Designing a minibinder against Bacillus subtilis YrzF

The target is the putative serine/threonine-protein kinase YrzF from Bacillus subtilis.

Target sequence: MLTKAEALAHTVIYRKNSRFDKVKEKSEELTLIGKGRSAYVFALTEGGRKMALKVFFPEYQATAVKEAAIYEKLAGSAFYPDIYETGDSFILMEYIKGETFYNCLKKGIAISDDMIQQVEEALSDARAAGLNPSDIHLRNLILTETGAVRVIDVARFEQTKTCTQWDDLKSAYHALYKKPIFPKKIPGFWLEIIAFLYKKDWFQKHFAQRKRKYS

Starting binder sequence: GDEPVRAALARMSRYELEVQARFVKILIQYVGMDPDADTNPEIIMEMANFKRLHRLTLEALANQ

Co-folded model of the target and the binder:
């Protein structure tokens, strides 16, 4: 007898695509909220409670099992989602509403010392569980409405390779981002310069191509 | 072209340029992980902009 989450996960039919799978069919109870290379994430509401259902592509069931096991090791940490149910092809978890750190940079939402400290505590929890969280991504760090930081997508936490990615992000925060003149909307000032150069470069290429054509 | 960006980069210290090069490289990796990275024009432009900035940052480091 299937649980509701398992039944809903089974309604998701993916269609192969040359680049990424696409959702062909799904229950109307599911709303697509995230796309990944191994799974899509859907929102569902039951009894007034919003939850996230991560449904893995058929070829990524081993990844689903691995990620679920990693979340079990992180159970009890306030920084990681509560896991409600797992199966061979899905994970039902706490819905986390907020902005990724990457989106904070794009929108100019300030990243503070407190947010960095919370990430440090979340990574410390993972290390205490025997995991290696050093390959953390700005897209996997979420600032919630309350100011709490949450961490998602932990599949890489069992890697054994030395990774400096979080250390590099911390260095950028302290050496560049915290400076008073640094634009807090990355790429704020630099976006304007880069966008201007991109448009000018496109124009020069088109101008040069026309010039060669007529000369 | 690149002259205004090169002028801005020339005002940065070697340490700041090194940190920026690593940071922009991370941003390139994050943009490349987006499933829509090859099809969404805004993401394609964002990627091109970061790659250009990374290249010019490395150029500025080489000129230090």
């Amino acid at each position: 007898m299937l649980t509701k989450a398992e039944a809903l996960a089974h309604t998701v039919i993916y269609r192969k695509n040359s680049r990424f799978d696409k959702v062909k069919e799904k229950s109307e109870e599911l709303t697509l909220i995230g796309k990944g290379r191994s799974a899509y994430v859907f929102a569902l509401t039951e009894g007034g409670r919003k939850m996230a259902l991560k449904v893995f592509f058929p070829e990524y069931q081993a990844t689903a099992v691995k990620e679920a096991a990693i979340y079990e090791k992180l159970a009890g940490s306030a920084f990681y989602p509560d896991i409600y149910e797992t199966g061979d092809s899905f994970i039902l978890m706490e819905y986390i509403k907020g902005e990724t750190f990457y989106n904070c940079l794009k929108k100019g939402i300030a990243i503070s010392d407190d947010m960095i400290q919370q990430v440090e505590e979340a990574l410390s929890d993972a290390r205490a569980a025997g995991l290696n969280p050093s390959d953390i991504h700005l897209r996997n760090l979420i600032l919630t409405e309350t100011g709490a930081v949450r961490v998602i997508d932990v599949a890489r936490f069992e890697q054994t390779k030395t990774c400096t990615q979080w250390d590099d992000l911390k260095s950028a925060y302290h050496a560049l981002y915290k400076k008073p003149i640094f634009p807090k909307k990355i790429p704020g000032f630099w976006l304007e310069i880069i966008a201007f150069l991109y448009k000018k470069d496109w124009f020069q290429k088109h101008f040069a191509q026309r010039k060669r054509k007529y000369s | 072209g690149d002259e205004p960006v090169r002028a801005a980069l020339a005002r940065m210290s070697r340490y700041e340029l090194e940190v920026q090069a690593r940071f922009v490289k991370i941003l390139i990796q994050y943009v490349g992980m987006d499933p829509d990275a090859d099809t969404n024009p805004e993401i394609i432009m964002e990627m091109a902009n970061f790659k250009r900035l990374h290249r010019l940052t490395l150029e500025a480091l080489a000129n230090q």

Every structure and binding effect described here is a prediction, and nothing has been measured.

The first candidate is Y30E, in the binder's second helix. The starting design has no reliable placement on the target, so the tyrosine has no known partners. The predicted effect is large and positive, and this becomes the current lead. The glutamate rests against target Y102, L138 and R139, hydrogen bonds to the backbone of the latter two, and forms a salt bridge with R139. An acid probably suits this spot because it can accept backbone hydrogen bonds beside a positive charge.

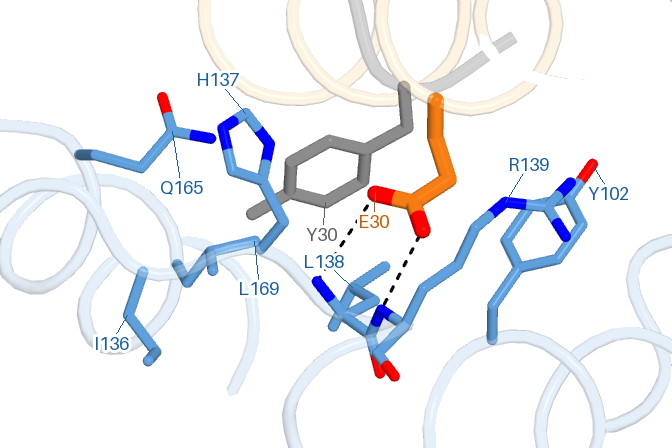
Y30E near target Y102, H137, L138 and R139, with the old side chain gray, the new one orange and target residues blue. Dashes in these pictures mark polar contacts in a single prediction; the text follows the consensus of the predictions, so the two can differ.

Next comes F50T, in the third helix, where the phenylalanine lies against target I186 and W190. The predicted effect is neutral, and the current lead stays. Threonine finds no steady partner, while elsewhere binder F23 gains target L105 and binder L27 loses target W190. The aromatic ring appears dispensable.

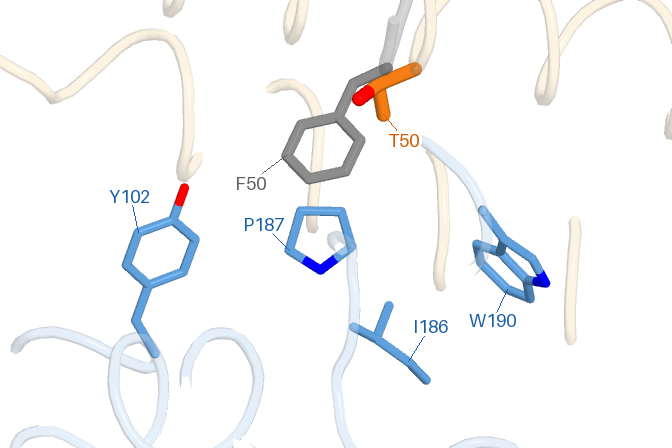
F50T with target Y102, I186, P187 and W190.

P35E replaces a binder loop proline that touches target F20 and K35. Predicted binding is essentially unchanged, so the proline remains. The glutamate forms salt bridges with target K22 and K35 and a hydrogen bond to Y40, but the binder shifts and loses contacts with target W190 and L191. The polar gains may only offset the hydrophobic losses.

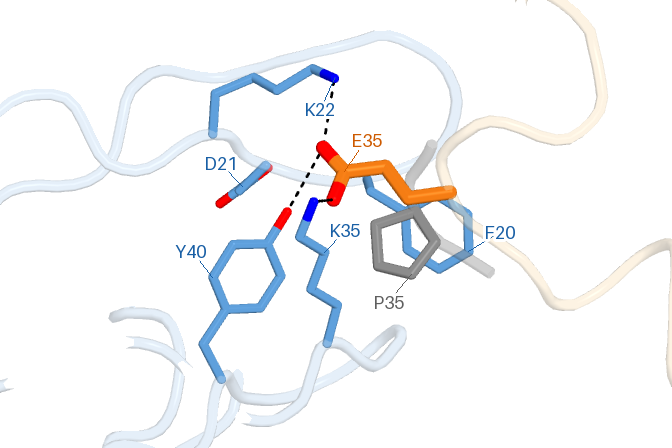
P35E with target F20, K22, K35 and Y40.

G32E adds a side chain in the second helix, where the glycine's backbone hydrogen bonds to target R19. The predicted effect is negligible, and the substitution is set aside. Glutamate makes no lasting contact, but the backbone of binder P35 now bonds to target R19, perhaps covering the loss.

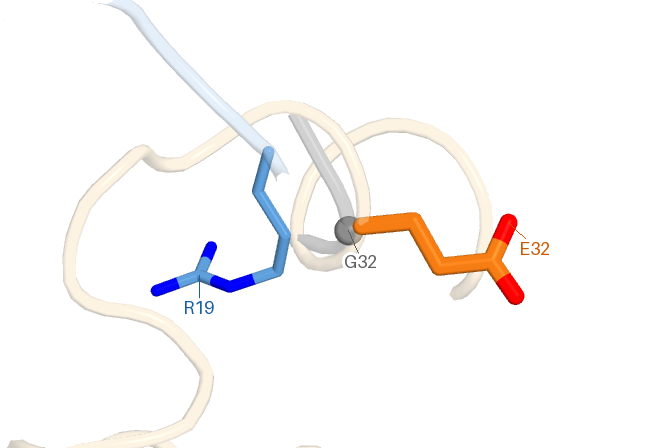
G32E with target R19.

In the third helix, M45N replaces a methionine with no regular target partner. This candidate comes out level with the current lead in the predictions and is not kept. Asparagine only grazes target F196 and K200. The binder moves, its first helix gaining contacts with target L191 and F203 as its second loses some with L176 and W190, in what may be an even trade.

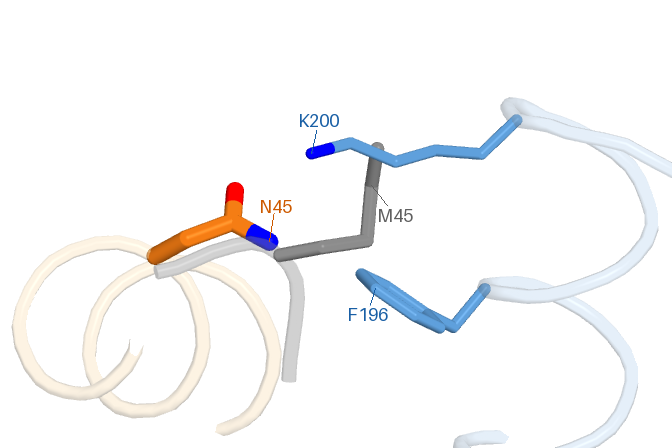
M45N with target F196 and K200.

V19I+Q20L+F50G alters the second and third helices. Binder V19 sits against target S171, A172, A175 and L176, binder Q20 against L176, and binder F50 against I186 and W190. The predicted effect is probably negative, and the current lead stands. Isoleucine keeps the valine's partners, leucine adds target W190, and glycine just brushes target F189. The binder also shifts, and its E30 loses part of its hold on target R139. That could be the cost, though no single substitution can be blamed.

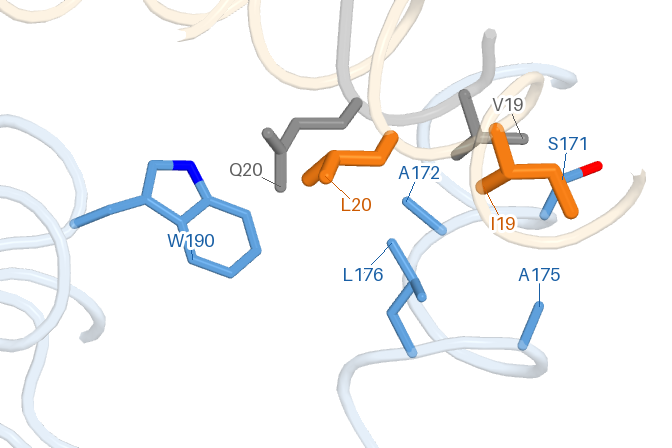
V19I and Q20L with target S171, A172, A175, L176 and W190.

The next candidate is Q29K+E30D+F50T. In the second helix, binder Q29 scarcely reaches target Q165, while binder E30 occupies the site formed by target Y102, L138 and R139. Binder F50 again starts on target I186 and W190. The predicted effect is positive, and all three substitutions pass into the current lead.

The lysine forms a salt bridge with target D135 and leans on H137, despite the like charge of target R37 nearby. The aspartate gives up the salt bridge to target R139 but keeps the backbone hydrogen bonds and adds a bond to H137. Threonine hardly meets target W190. Since F50T alone was neutral, the new polar network is the likelier cause, but this candidate cannot divide the credit.

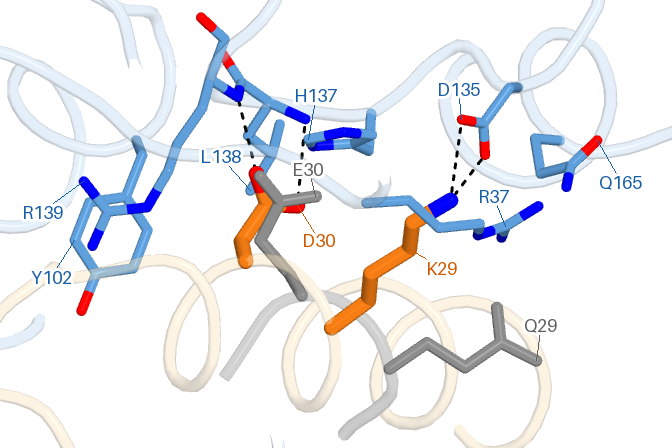
Q29K and E30D with target R37, Y102, D135, H137, L138 and R139.

P4Q changes a first-helix proline that has no consistent contact with the target. The predicted effect is neutral, so it is not carried forward. Glutamine reaches target F207 and R210, and binder L9 and R11 pick up target I194 and Y198. However, binder R11 also nears the positive target K200, which may cancel any benefit.

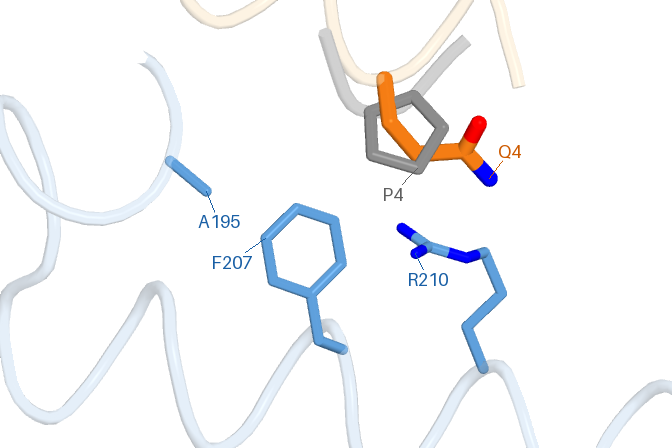
P4Q with target A195, F207 and R210.

K29N replaces the binder lysine that pairs with target D135 and rests on H137. The predicted effect is strongly negative, and the lysine stays. Asparagine holds on to nothing, the binder shifts, and neighboring binder D30 loses its contact with target Y102 and its hydrogen bond to H137. A short, neutral side chain probably cannot reach target D135, and the loss seems to unsettle the adjacent site.

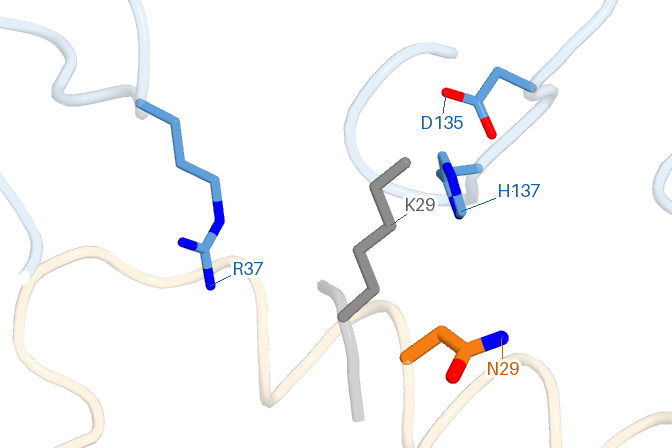
K29N with target R37, D135 and H137.

V5I+V19I+H54Y places a substitution in each helix. Binder V5 touches target L191, binder V19 covers target S171, A172, A175 and L176, and binder H54 has no steady partner. Together they have a negative predicted effect and are dropped. The new I5 moves to target I194, I19 loses target A175, and the tyrosine remains unengaged. Either isoleucine might fit less well than the valine it replaces, but their effects cannot be separated here.

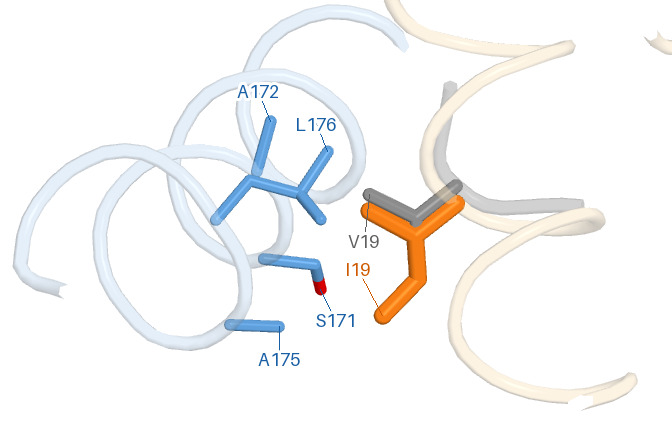
V19I with target S171, A172, A175 and L176.

K29Q restores the starting glutamine in place of the lysine that contacts target D135 and H137. Here the predicted effect is negative, leaving the current lead in place. Glutamine touches and hydrogen bonds to target H137, but the salt bridge is gone. Its extra length may explain why it costs less than asparagine, while lysine appears to supply both reach and a complementary charge.

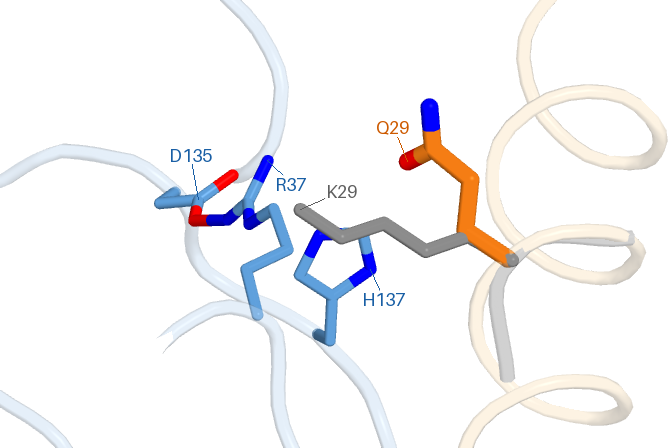
K29Q with target R37, D135 and H137.

D30E lengthens the binder aspartate that nestles among target Y102, H137, L138 and R139, hydrogen bonding to the last three. The result is a large negative predicted effect, and aspartate is retained. Glutamate regains the salt bridge with target R139, but its side chain no longer bonds to H137 or the R139 backbone. The binder moves, and its K29 parts from target D135. Although glutamate did far better than tyrosine, the shorter acid probably lets positions 29 and 30 engage together.

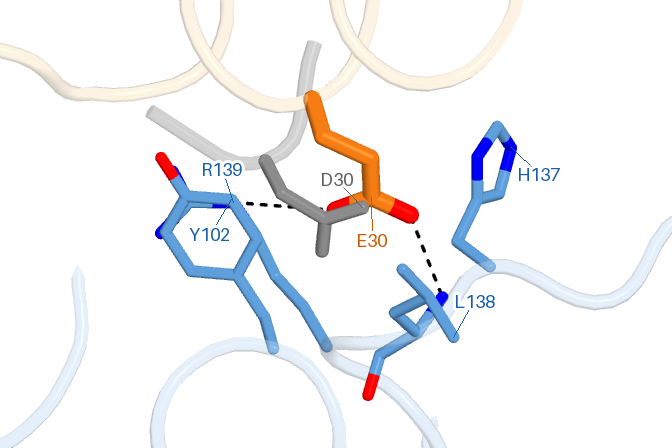
D30E with target Y102, H137, L138 and R139.

D30E+G32A+E46S changes that same aspartate and two more residues. Binder G32 lightly touches target F20 and K35, and binder E46, in the third helix, hydrogen bonds to target Y102 and pairs with K106. The predicted effect is strongly negative, so none is kept. In a shifted pose, E30 forms a salt bridge with target R139 but leaves H137, the alanine's backbone bonds to target R19, and serine skims target I186, P187 and G188. D30E alone could account for the drop, so this says little about the other two.

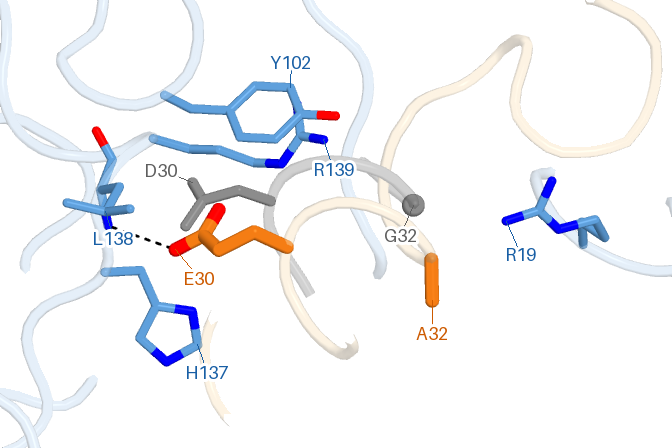
D30E and G32A with target R19, Y102, H137, L138 and R139.

V19I now appears by itself, at the valine lying on target S171, A172, A175 and L176. Its predicted effect is negative, and valine stays. Isoleucine loses target A175, binder R22 loses its salt bridge to target D168, and binder K29 comes off target H137. The extra methyl group may disturb how the second helix sits. That would also fit the earlier candidate in which isoleucine kept all the valine's partners but the binder shifted.

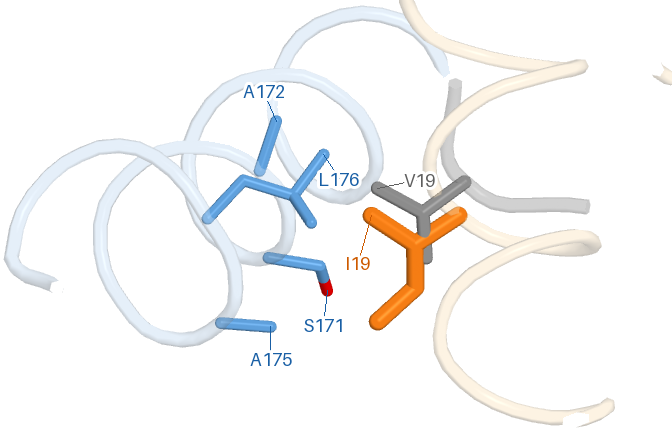
V19I with target S171, A172, A175 and L176.

G32A, taken alone, adds a methyl group to the glycine that brushes target F20 and K35. A negative predicted effect is likely but uncertain, and glycine remains. The alanine's backbone bonds to target K35, while binder M33 loses target G36 and binder D38 loses its salt bridge to target K22. The nearby loop may be rearranging. Size alone is a doubtful explanation, since the larger glutamate was tolerated here in an earlier lead.

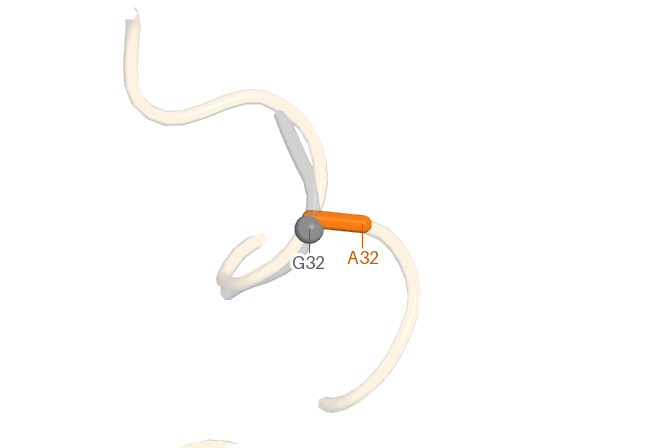
G32A, with no target residue close enough to be drawn.

L53M swaps a third-helix leucine that lies against target W190 and L191. The predicted effect is slightly positive, and methionine joins the current lead. It touches the same residues, so the contacts do not explain the gain. Its more flexible side chain may settle a little better on this hydrophobic surface.

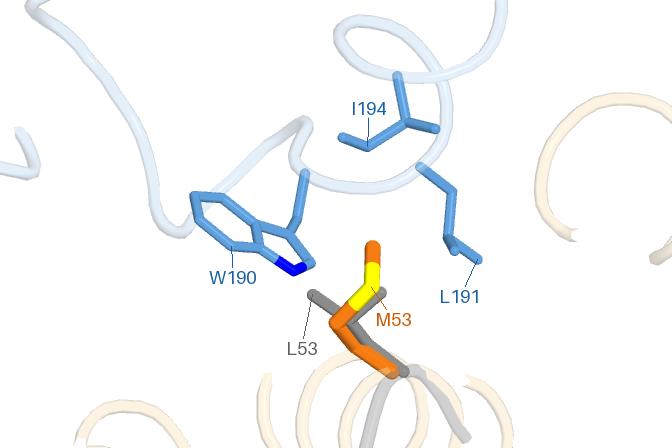
L53M with target W190, L191 and I194.

K29N+D30S+E46H replaces three charged binder residues: the lysine paired with target D135, the aspartate bonded to target H137, L138 and R139, and the glutamate contacting target Y102, K106 and P187. The predicted effect is large and negative, and the current lead holds. Asparagine has no stable partner, serine keeps only target Y102 and a bond from its own backbone to R139, and histidine lies on target G188 as the binder shifts. Losing the polar network is the likely cause, although K29N was very costly alone and the others' shares are unknown.

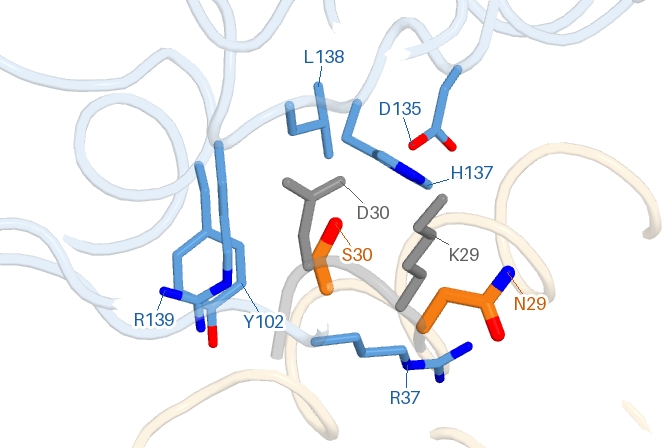
K29N and D30S with target R37, Y102, D135, H137, L138 and R139.

The best design overall carries Q29K+Y30D+F50T+L53M relative to the start. Its predicted binding is far better than that of the starting design, and its interface is modelled with confidence.

Final binder sequence: GDEPVRAALARMSRYELEVQARFVKILIKDVGMDPDADTNPEIIMEMANTKRMHRLTLEALANQ

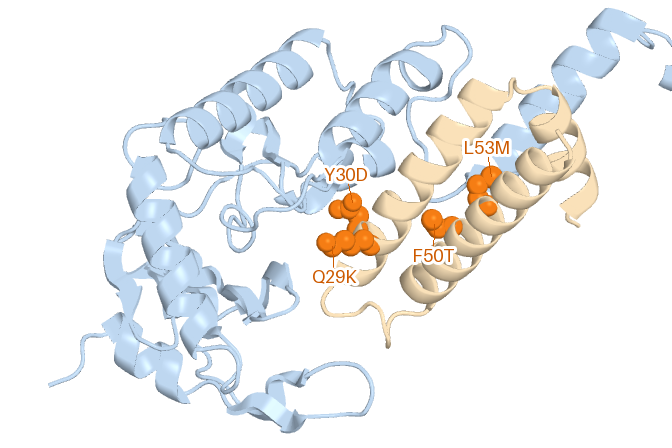
The whole final complex, with the target pale blue, the binder pale orange and side chains that differ from the start as orange spheres.

The predictions favor a binder anchored by two adjacent charges on its second helix. Position 30 wants an acid that can hydrogen bond to the backbone of target L138 and R139, preferably aspartate, which also bonds to target H137. Position 29 wants a long, positive side chain, with lysine reaching target D135.

Around that anchor, the predictions favor valine at binder position 19, against target S171, A172, A175 and L176. At position 53, a hydrophobic residue covers target W190 and L191, with methionine slightly ahead of leucine. The final model also places binder F23 on target L105, L169 and A172, and pairs binder R22 and E46 with target D168 and K106, though none of these was changed on its own.

The substitutions to avoid are shorter, neutral residues at 29, tyrosine at 30, glutamate at 30 alongside K29, isoleucine at 19 and probably alanine at 32. Position 50 does not appear to need an aromatic ring, and the new contacts made from positions 4, 35 and 45 bring no predicted gain.